# Side-chain edits in a minibinder against a crab reverse transcriptase zinc-binding domain-containing protein

## The starting complex

The starting design was a helical minibinder of 93 residues, modelled against a reverse transcriptase zinc-binding domain-containing protein from Portunus trituberculatus. The target sequence may represent one domain of that protein.

Target: MNLALDPYCPWCISILETMNHFMLECPRFHSHRVVLQEQLRALGVTTFDLPTLLGATGIDSSRQSAVLRLTCAFLNKTNQLQRL

Starting design: MRRLLRRIDRQGDRADRIFRRAIRRGRRRLSRRDVRRVARHFNRIRRLVRRLTGRDVGSILRLWLKVMSENVAPAKVFRVHLKLLLSYLIQHQ

The two are predicted to dock like this:
Amino acid sequence: MNLALDPYCPWCISILETMNHFMLECPRFHSHRVVLQEQLRALGVTTFDLPTLLGATGIDSSRQSAVLRLTCAFLNKTNQLQRL
Amino acid sequence: MRRLLRRIDRQGDRADRIFRRAIRRGRRRLSRRDVRRVARHFNRIRRLVRRLTGRDVGSILRLWLKVMSENVAPAKVFRVHLKLLLSYLIQHQ
């Protein structure tokens, strides 16, 4: 499902706007992503991929709520709500 | 596919109206009554997603309910999260 009318990332030249791009790769969100990764590492979560971030997949049940809250904070800080 | 996506979106929107109202009213967490109301919408979403993708999202939706019963503020991005999750599931069928 495409989240924008233009298929390209608005901040990256000639890069398709995909979930993988904006969640994991886009330099516009680099500082937010570094913070998220550090917070996940503090929970003992070293995997940084979409199943972990969106589904808490492979995460011990005692930490799943924290992982979801961290992903939500990232989505909120990067202002993704307005693009949907 | 498009028909199921619209139905999922409508159920998500209805659930989201409950969260948004709670947040606007300054509540820290969803009430037990609101959790039950949201759960009904989430059960419909779970069934629709299974029909659309063959995948079960019950665990992540239950996790959302747990999180919102503790603090509802994260729910403001629920629609974004749901759309990203659906996009991921469709892409990785």
């Amino acid at each position: 499902m495409n989240l924008a009318l233009d298929p390209y990332c608005p901040w990256c030249i000639s890069i398709l706007e995909t979930m993988n791009h904006f969640m994991l790769e886009c330099p516009r969100f680099h500082s937010h992503r570094v913070v998220l990764q550090e917070q996940l590492r503090a929970l003992g979560v070293t995997t940084f991929d979409l199943p972990t971030l969106l589904g808490a997949t492979g995460i011990d049940s005692s930490r799943q709520s924290a992982v979801l809250r961290l992903t939500c904070a990232f989505l909120n800080k990067t202002n993704q709500l307005q693009r949907l | 596919m498009r028909r199921l996506l619209r139905r999922i979106d409508r159920q998500g929107d209805r659930a989201d109206r409950i969260f948004r109202r709670a947040i606007r009213r300054g509540r820290r967490r969803l009430s037990r009554r609101d959790v039950r109301r949201v759960a009904r919408h989430f059960n419909r979403i779970r069934r629709l997603v299974r029909r659309l993708t063959g995948r079960d999202v019950g665990s992540i939706l239950r996790l959302w309910l747990k999180v919102m019963s503790e603090n509802v503020a994260p729910a403001k991005v629920f629609r974004v999260h749901l759309k990203l999750l659906l996009s991921y599931l469709i892409q990785h069928q």

The binder lay against the target mainly through helices 3 and 4. Helix 3 ran along target Gly55, Gln64, Ser65, Leu68 and Cys72, and its Glu70 formed a salt bridge with target Arg69. Helix 4 covered a largely nonpolar surface that included target Met19, Leu50, Pro51, Leu54 and Leu75.

All structures and effects on binding described here were predicted, and none was measured. Each variant carried one edit to the binder and was compared with the working design, the best obtained up to that point.

## The contact faces of helices 3 and 4

Put simply, Leu85Ile left predicted binding about as it was. Both isomers only grazed target Leu54 from helix 4. A hydrogen bond from binder Lys66 to target Ser65 disappeared at no evident cost, and the edit was not retained.

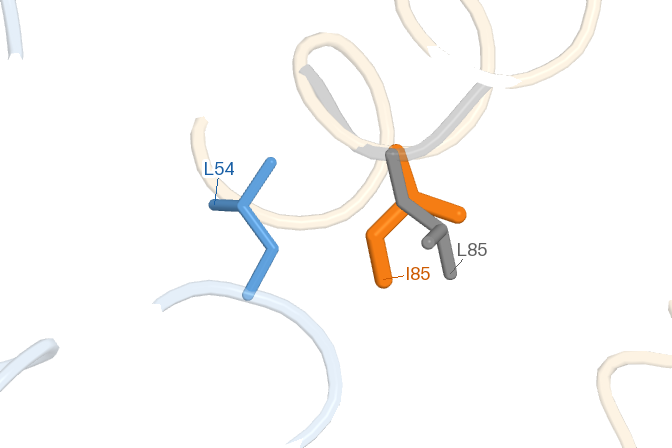
Leu85Ile beside target Leu54, with the old side chain gray, the new one orange and target residues blue. Throughout, dashed lines are the polar contacts of just the one model drawn; the text counts only contacts that most of the models share.

With Tyr88Lys in place, the binder was predicted to fall far below the working design. The tyrosine on helix 4 had rested on target Met19, Leu50 and Pro51, whereas the variant could not be placed reliably. A flexible, charged chain was probably a poor substitute for a broad ring on this nonpolar patch.

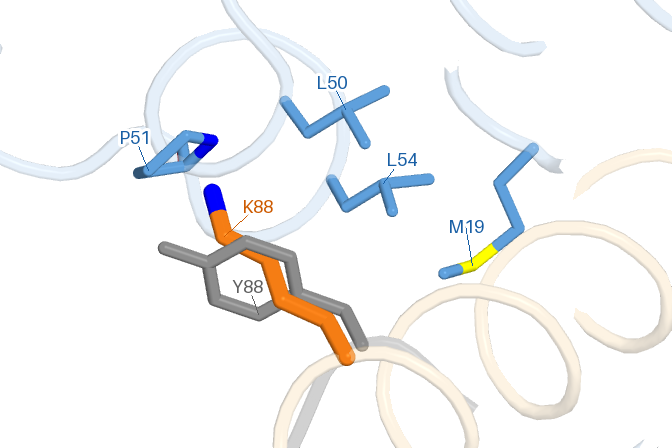
Tyr88Lys laid onto the earlier pose, with target Met19, Leu50, Pro51 and Leu54.

Modelled binding after Leu63His deteriorated sharply. The leucine on helix 3 had fitted against target Gln64, Ser65 and Leu68, and no dependable arrangement of the complex emerged with histidine. The polar, planar ring may have suited Leu68 less well than an aliphatic side chain did.

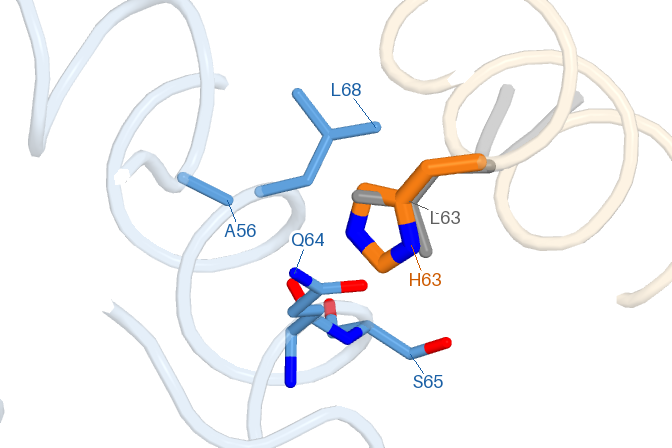
Leu63His laid onto the earlier pose, with target Ala56, Gln64, Ser65 and Leu68.

Provided Leu84Phe was present, the binder's hold was expected to tighten. The leucine on helix 4 had touched target Met19, Leu54 and Leu75. Phenylalanine gave up Leu75, kept the other two and reached target Leu5, Phe22, Met23 and Leu84, suggesting that it filled a hydrophobic pocket more completely. This variant became the working design.

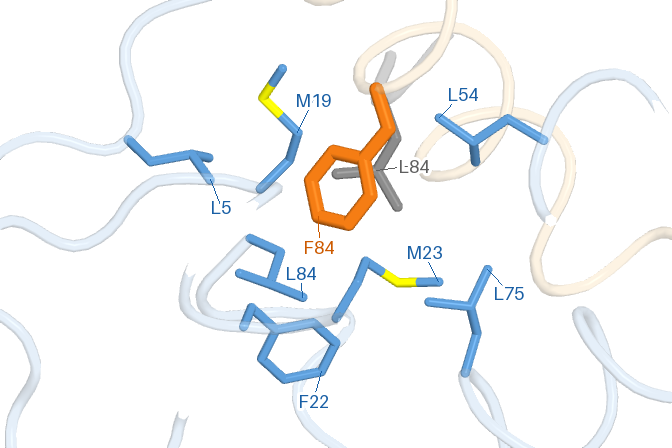
Leu84Phe among target Leu5, Met19, Phe22, Met23, Leu54, Leu75 and Leu84.

His81Leu made the binder stick more tightly in the prediction. The histidine on helix 4 had contacted target Leu54 and Leu68 and hydrogen-bonded to the Leu54 backbone. Leucine instead leaned on target Leu75, while binder Trp64 took over the backbone bond. Helix 3 also adjusted, gaining a contact from Val67 to target Leu68 and losing those from Ile60 to target Leu68, Leu63 to target Ser65 and Trp64 to target Cys72. The benefit plausibly came from placing a nonpolar residue among leucines while keeping the backbone satisfied. The edit was carried forward alongside Leu84Phe.

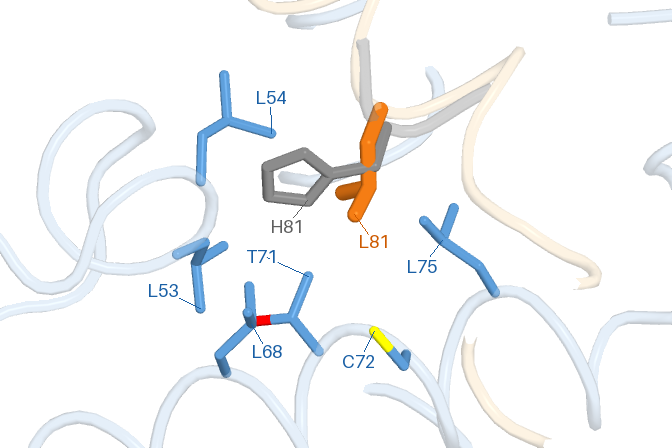
His81Leu with target Leu53, Leu54, Leu68, Thr71, Cys72 and Leu75.

## The target's N-terminus and the adjoining core

With Lys83Phe, the binder was computed to underperform the working design. The lysine on helix 4 had lain against target Leu3, but the ring met target Met1 instead. Although binder Leu63 gained target Gly55, binder Val77 and Val80 lost target Leu81, and binder Phe84 lost target Leu84. The bulkier residue apparently disturbed neighbouring packing, and lysine was kept.

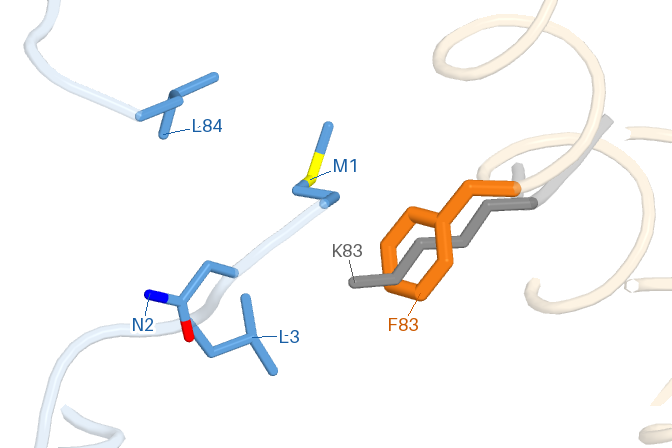
Lys83Phe with target Met1, Asn2, Leu3 and Leu84.

Predicted binding after Leu5Met remained comparable. Either side chain at this helix 1 position touched target Leu3, consistent with an exchange between similarly sized hydrophobic residues. The working design was unchanged.

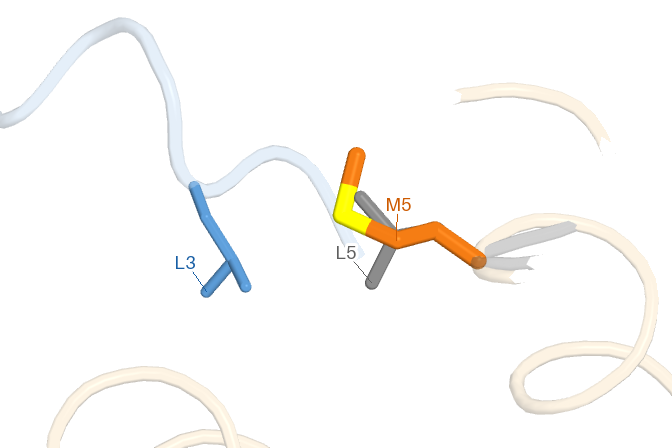
Leu5Met beside target Leu3.

Once Trp64Ile was introduced, the binder's hold was expected to loosen greatly. The tryptophan on helix 3 had covered target Leu68 and bonded to the backbone of target Leu54, and the variant had no well-defined placement. Isoleucine offered neither a broad ring nor a side-chain hydrogen-bond donor, which probably accounted for the loss.

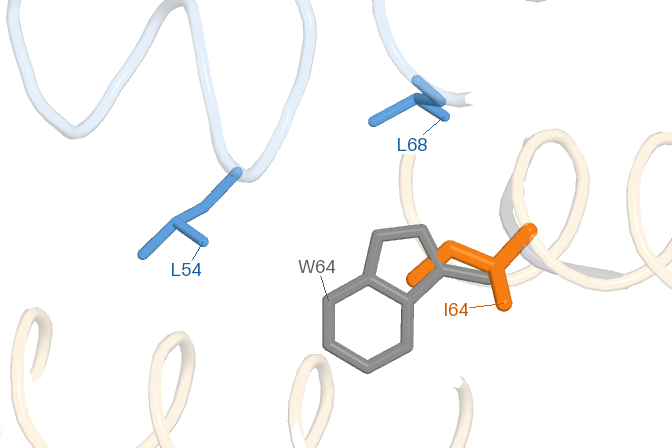
Trp64Ile with target Leu54 and Leu68.

The reversion Phe84Leu made the binder stick less tightly in the model. Leucine kept target Met19, Met23 and Leu54 and added Leu75, but did not reach target Phe22 or Leu84. Binder Tyr88 also lost target Met19, and new contacts from binder Leu63 to target Gly55 and binder Leu85 to target Leu54 did not compensate. Phenylalanine was thus favoured with either histidine or leucine at binder position 81, and it stayed.

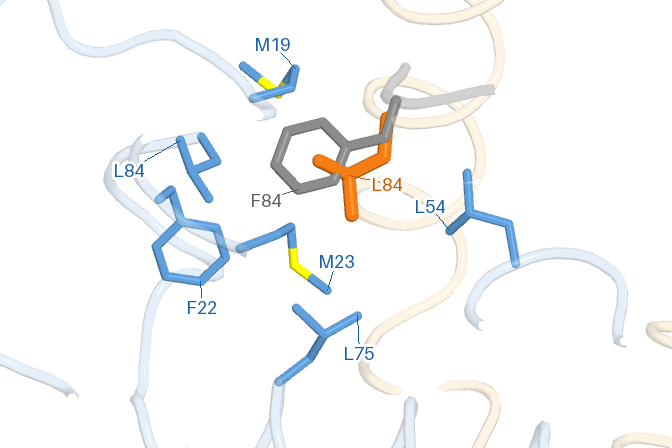
Phe84Leu among target Met19, Phe22, Met23, Leu54, Leu75 and Leu84.

With Lys83Trp in place, the binder was predicted to trail the working design. The indole met target Leu5 and Met19 rather than Leu3, and the binder shifted on the target. Binder Leu63, Phe84 and Ser87 picked up target Gly55, Leu75 and Leu16, respectively, but binder Val77 lost target Leu81 and Val80 lost target Leu81 and Leu84. As with phenylalanine here, the added bulk seemed to come at the expense of existing packing.

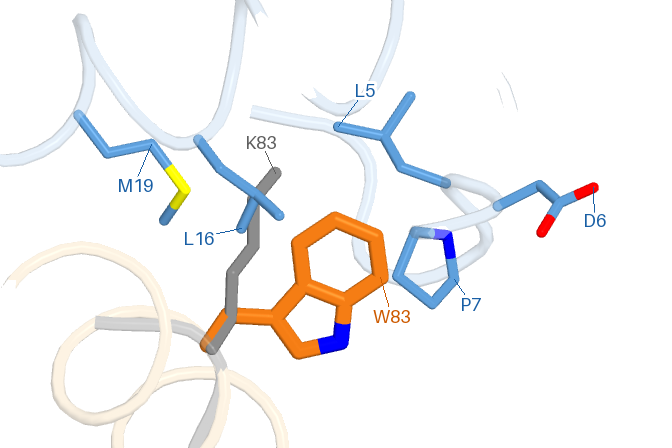
Lys83Trp, with the old binder laid onto the new pose, near target Leu5, Asp6, Pro7, Leu16 and Met19.

## Helix 3 and the rim of the interface

Computed binding after Val67Tyr deteriorated. The valine on helix 3 had sat against target Ser65 and Leu68, whereas tyrosine lay on Leu68 and Arg69. The salt bridge from binder Glu70 to target Arg69 broke, and binder Pro74 and Val77 lost target Cys72 and Asn76, respectively. The ring was probably too large for this site, and valine was retained.

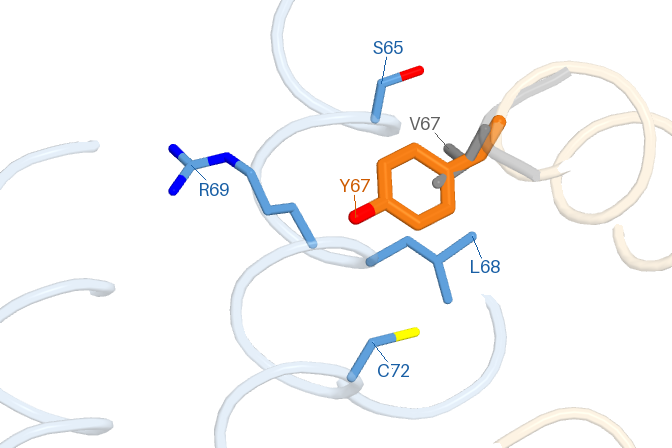
Val67Tyr with target Ser65, Leu68, Arg69 and Cys72.

When Trp64Phe was present, the binder's hold was expected to weaken. Phenylalanine preserved the contact with target Leu68 but could not donate a hydrogen bond to the backbone of target Leu54. A new bond from binder Lys76 to target Asn76 and a contact from binder Leu63 to target Ser65 did not make up the difference. Taken with the larger loss for isoleucine, this suggested that both the ring and the NH of tryptophan contributed.

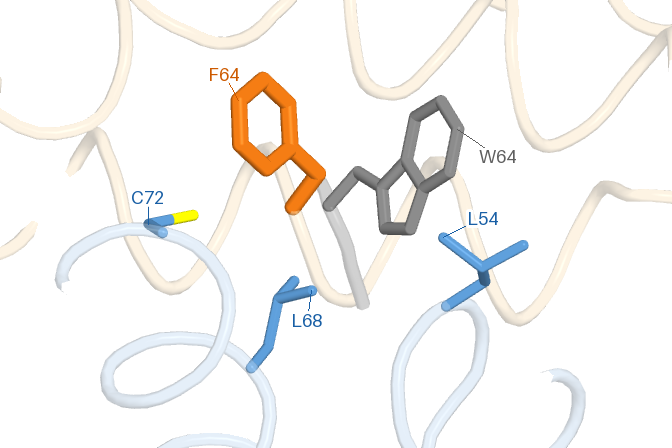
Trp64Phe with target Leu54, Leu68 and Cys72.

Lys66Tyr left the binder sticking much as before in the prediction. The lysine on helix 3 had only brushed target Ser65, and tyrosine made fuller contact with it. Covering this small polar residue seemed to offer little, and the edit was not adopted.

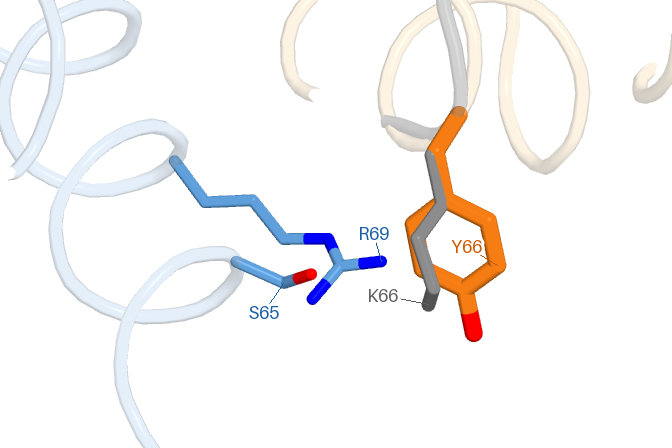
Lys66Tyr with target Ser65 and Arg69.

With Leu5Phe, the binder was modelled to match the working design. The ring on helix 1 kept target Leu3 and also reached Met1. The extra contact brought no clear gain, perhaps because a chain end offers little enclosed surface, and leucine stayed.

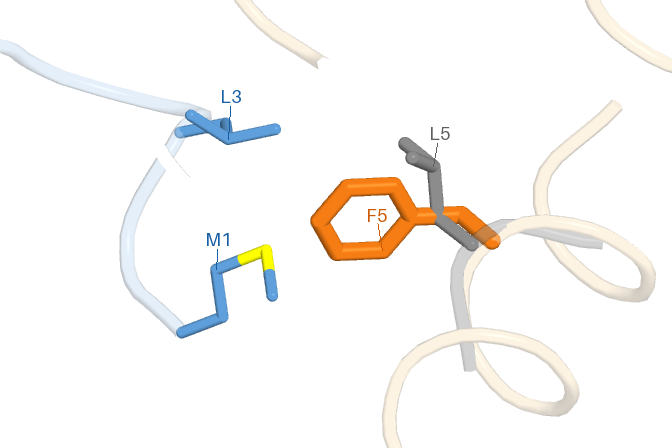
Leu5Phe with target Met1 and Leu3.

Predicted binding after Ala73Lys was essentially unchanged. Neither residue at this helix 4 position made a persistent contact with the target, so the added charge presumably faced solvent. Alanine was kept.

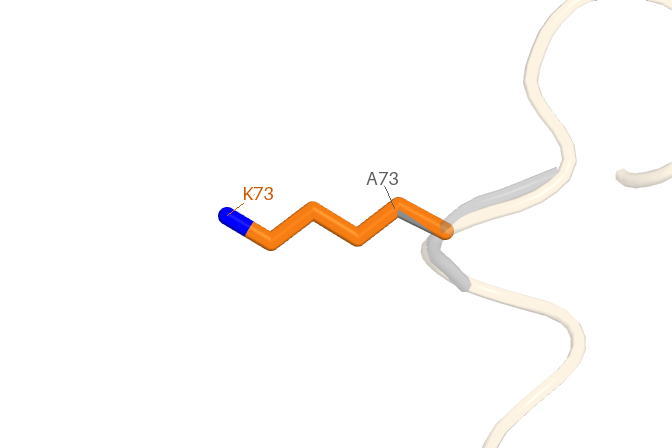
Ala73Lys, with no target residue close enough to be drawn.

With Ile60Val present, the binder's hold was expected to stay about the same. Both branched side chains rested on target Gly55 from helix 3, implying that the extra carbon of isoleucine mattered little. The edit was not carried forward.

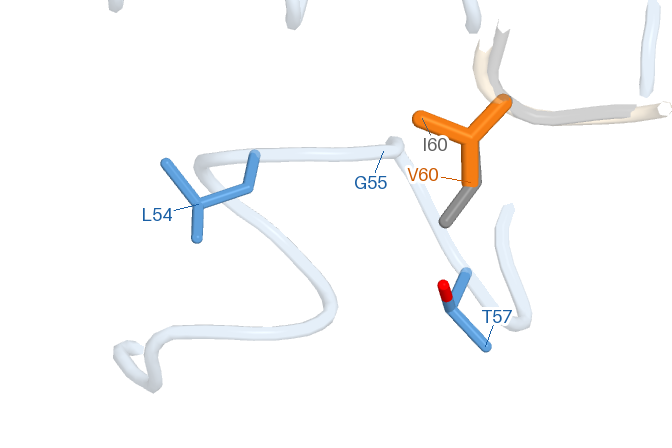
Ile60Val with target Leu54, Gly55 and Thr57.

Lys66Ser likewise made little difference to modelled binding. Serine gave up even the glancing contact that lysine had made with target Ser65. Since a larger and a smaller residue were both tolerated, this position seemed to contribute little, and lysine remained.

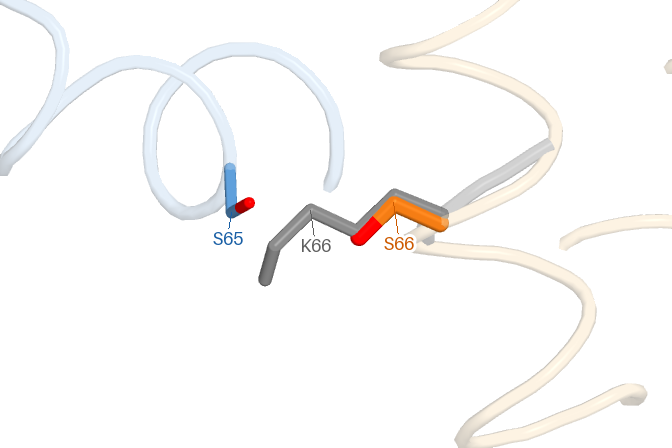
Lys66Ser beside target Ser65.

## Helix 4 beside target Met1 and Leu3

With Leu86Met in place, the binder was predicted to be level with the working design. Methionine touched target Met1 just as leucine had, so either nonpolar chain appeared adequate. The working design kept leucine.

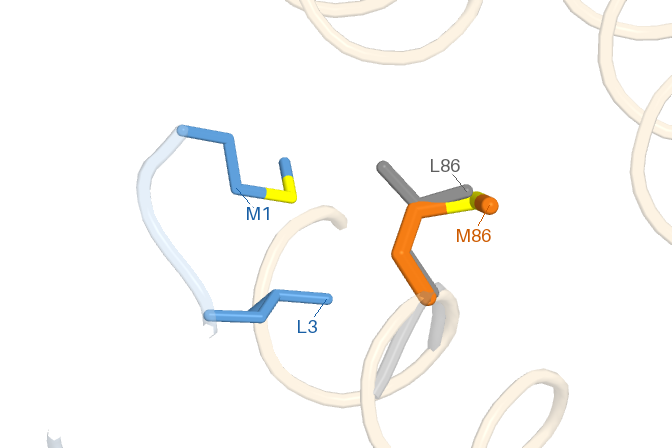
Leu86Met with target Met1 and Leu3.

Computed binding after Lys83Glu deteriorated greatly. Glutamate found no lasting partner, whereas lysine had rested on target Leu3. Binder Val80 also lost target Leu84, and binder Leu86 lost target Met1. All three replacements at position 83 gave up Leu3, suggesting that the long, slender chain of lysine fitted this site particularly well. Charge reversal may have added to the penalty, although no salt bridge was seen to support that explanation.

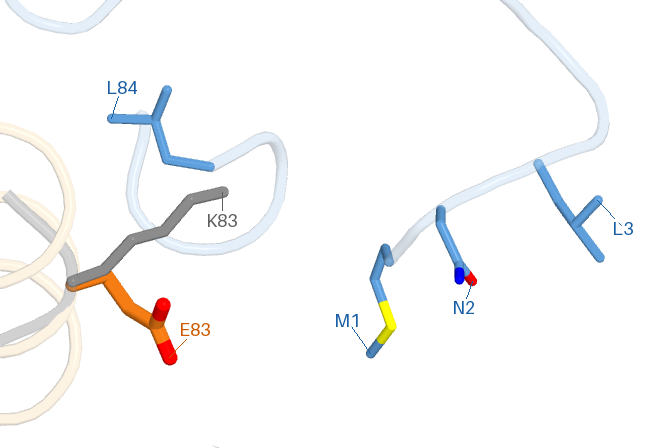
Lys83Glu with target Met1, Asn2, Leu3 and Leu84.

## The resulting design and the target's preferences

The best design carried His81Leu and Leu84Phe. It was predicted to bind far better than the starting design, with a confidently modelled interface.

Final design: MRRLLRRIDRQGDRADRIFRRAIRRGRRRLSRRDVRRVARHFNRIRRLVRRLTGRDVGSILRLWLKVMSENVAPAKVFRVLLKFLLSYLIQHQ

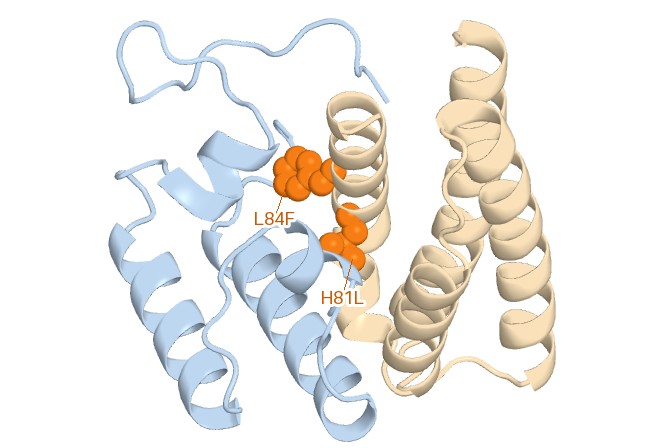
The whole final complex, with the target pale blue, the binder pale orange and the side chains that differ from the start as orange spheres.

The predictions favoured a closely fitted hydrophobic face on helix 4. This meant phenylalanine at binder position 84 for the pocket around target Met19, Phe22, Met23 and Leu54, leucine at 81 against target Leu75, and tyrosine at 88 over target Met19, Leu50 and Pro51. Lysine was preferred at 83, alongside target Leu3.

On helix 3, they favoured leucine at 63 and a compact valine at 67, both against target Leu68, and tryptophan at 64 to cover that residue while bonding to the backbone of target Leu54. Binder Glu70 paired with target Arg69, and binder Asp9 on helix 1 bonded to the backbone of target Met1, although neither was edited. Binder positions 5, 60, 66, 73, 85 and 86 tolerated the replacements tried without clear gain.

The changes to avoid, according to the predictions, were polar or charged replacements at binder positions 63 and 88, smaller side chains at 64 and 84, bulky rings at 67 and 83, and an acidic residue at 83.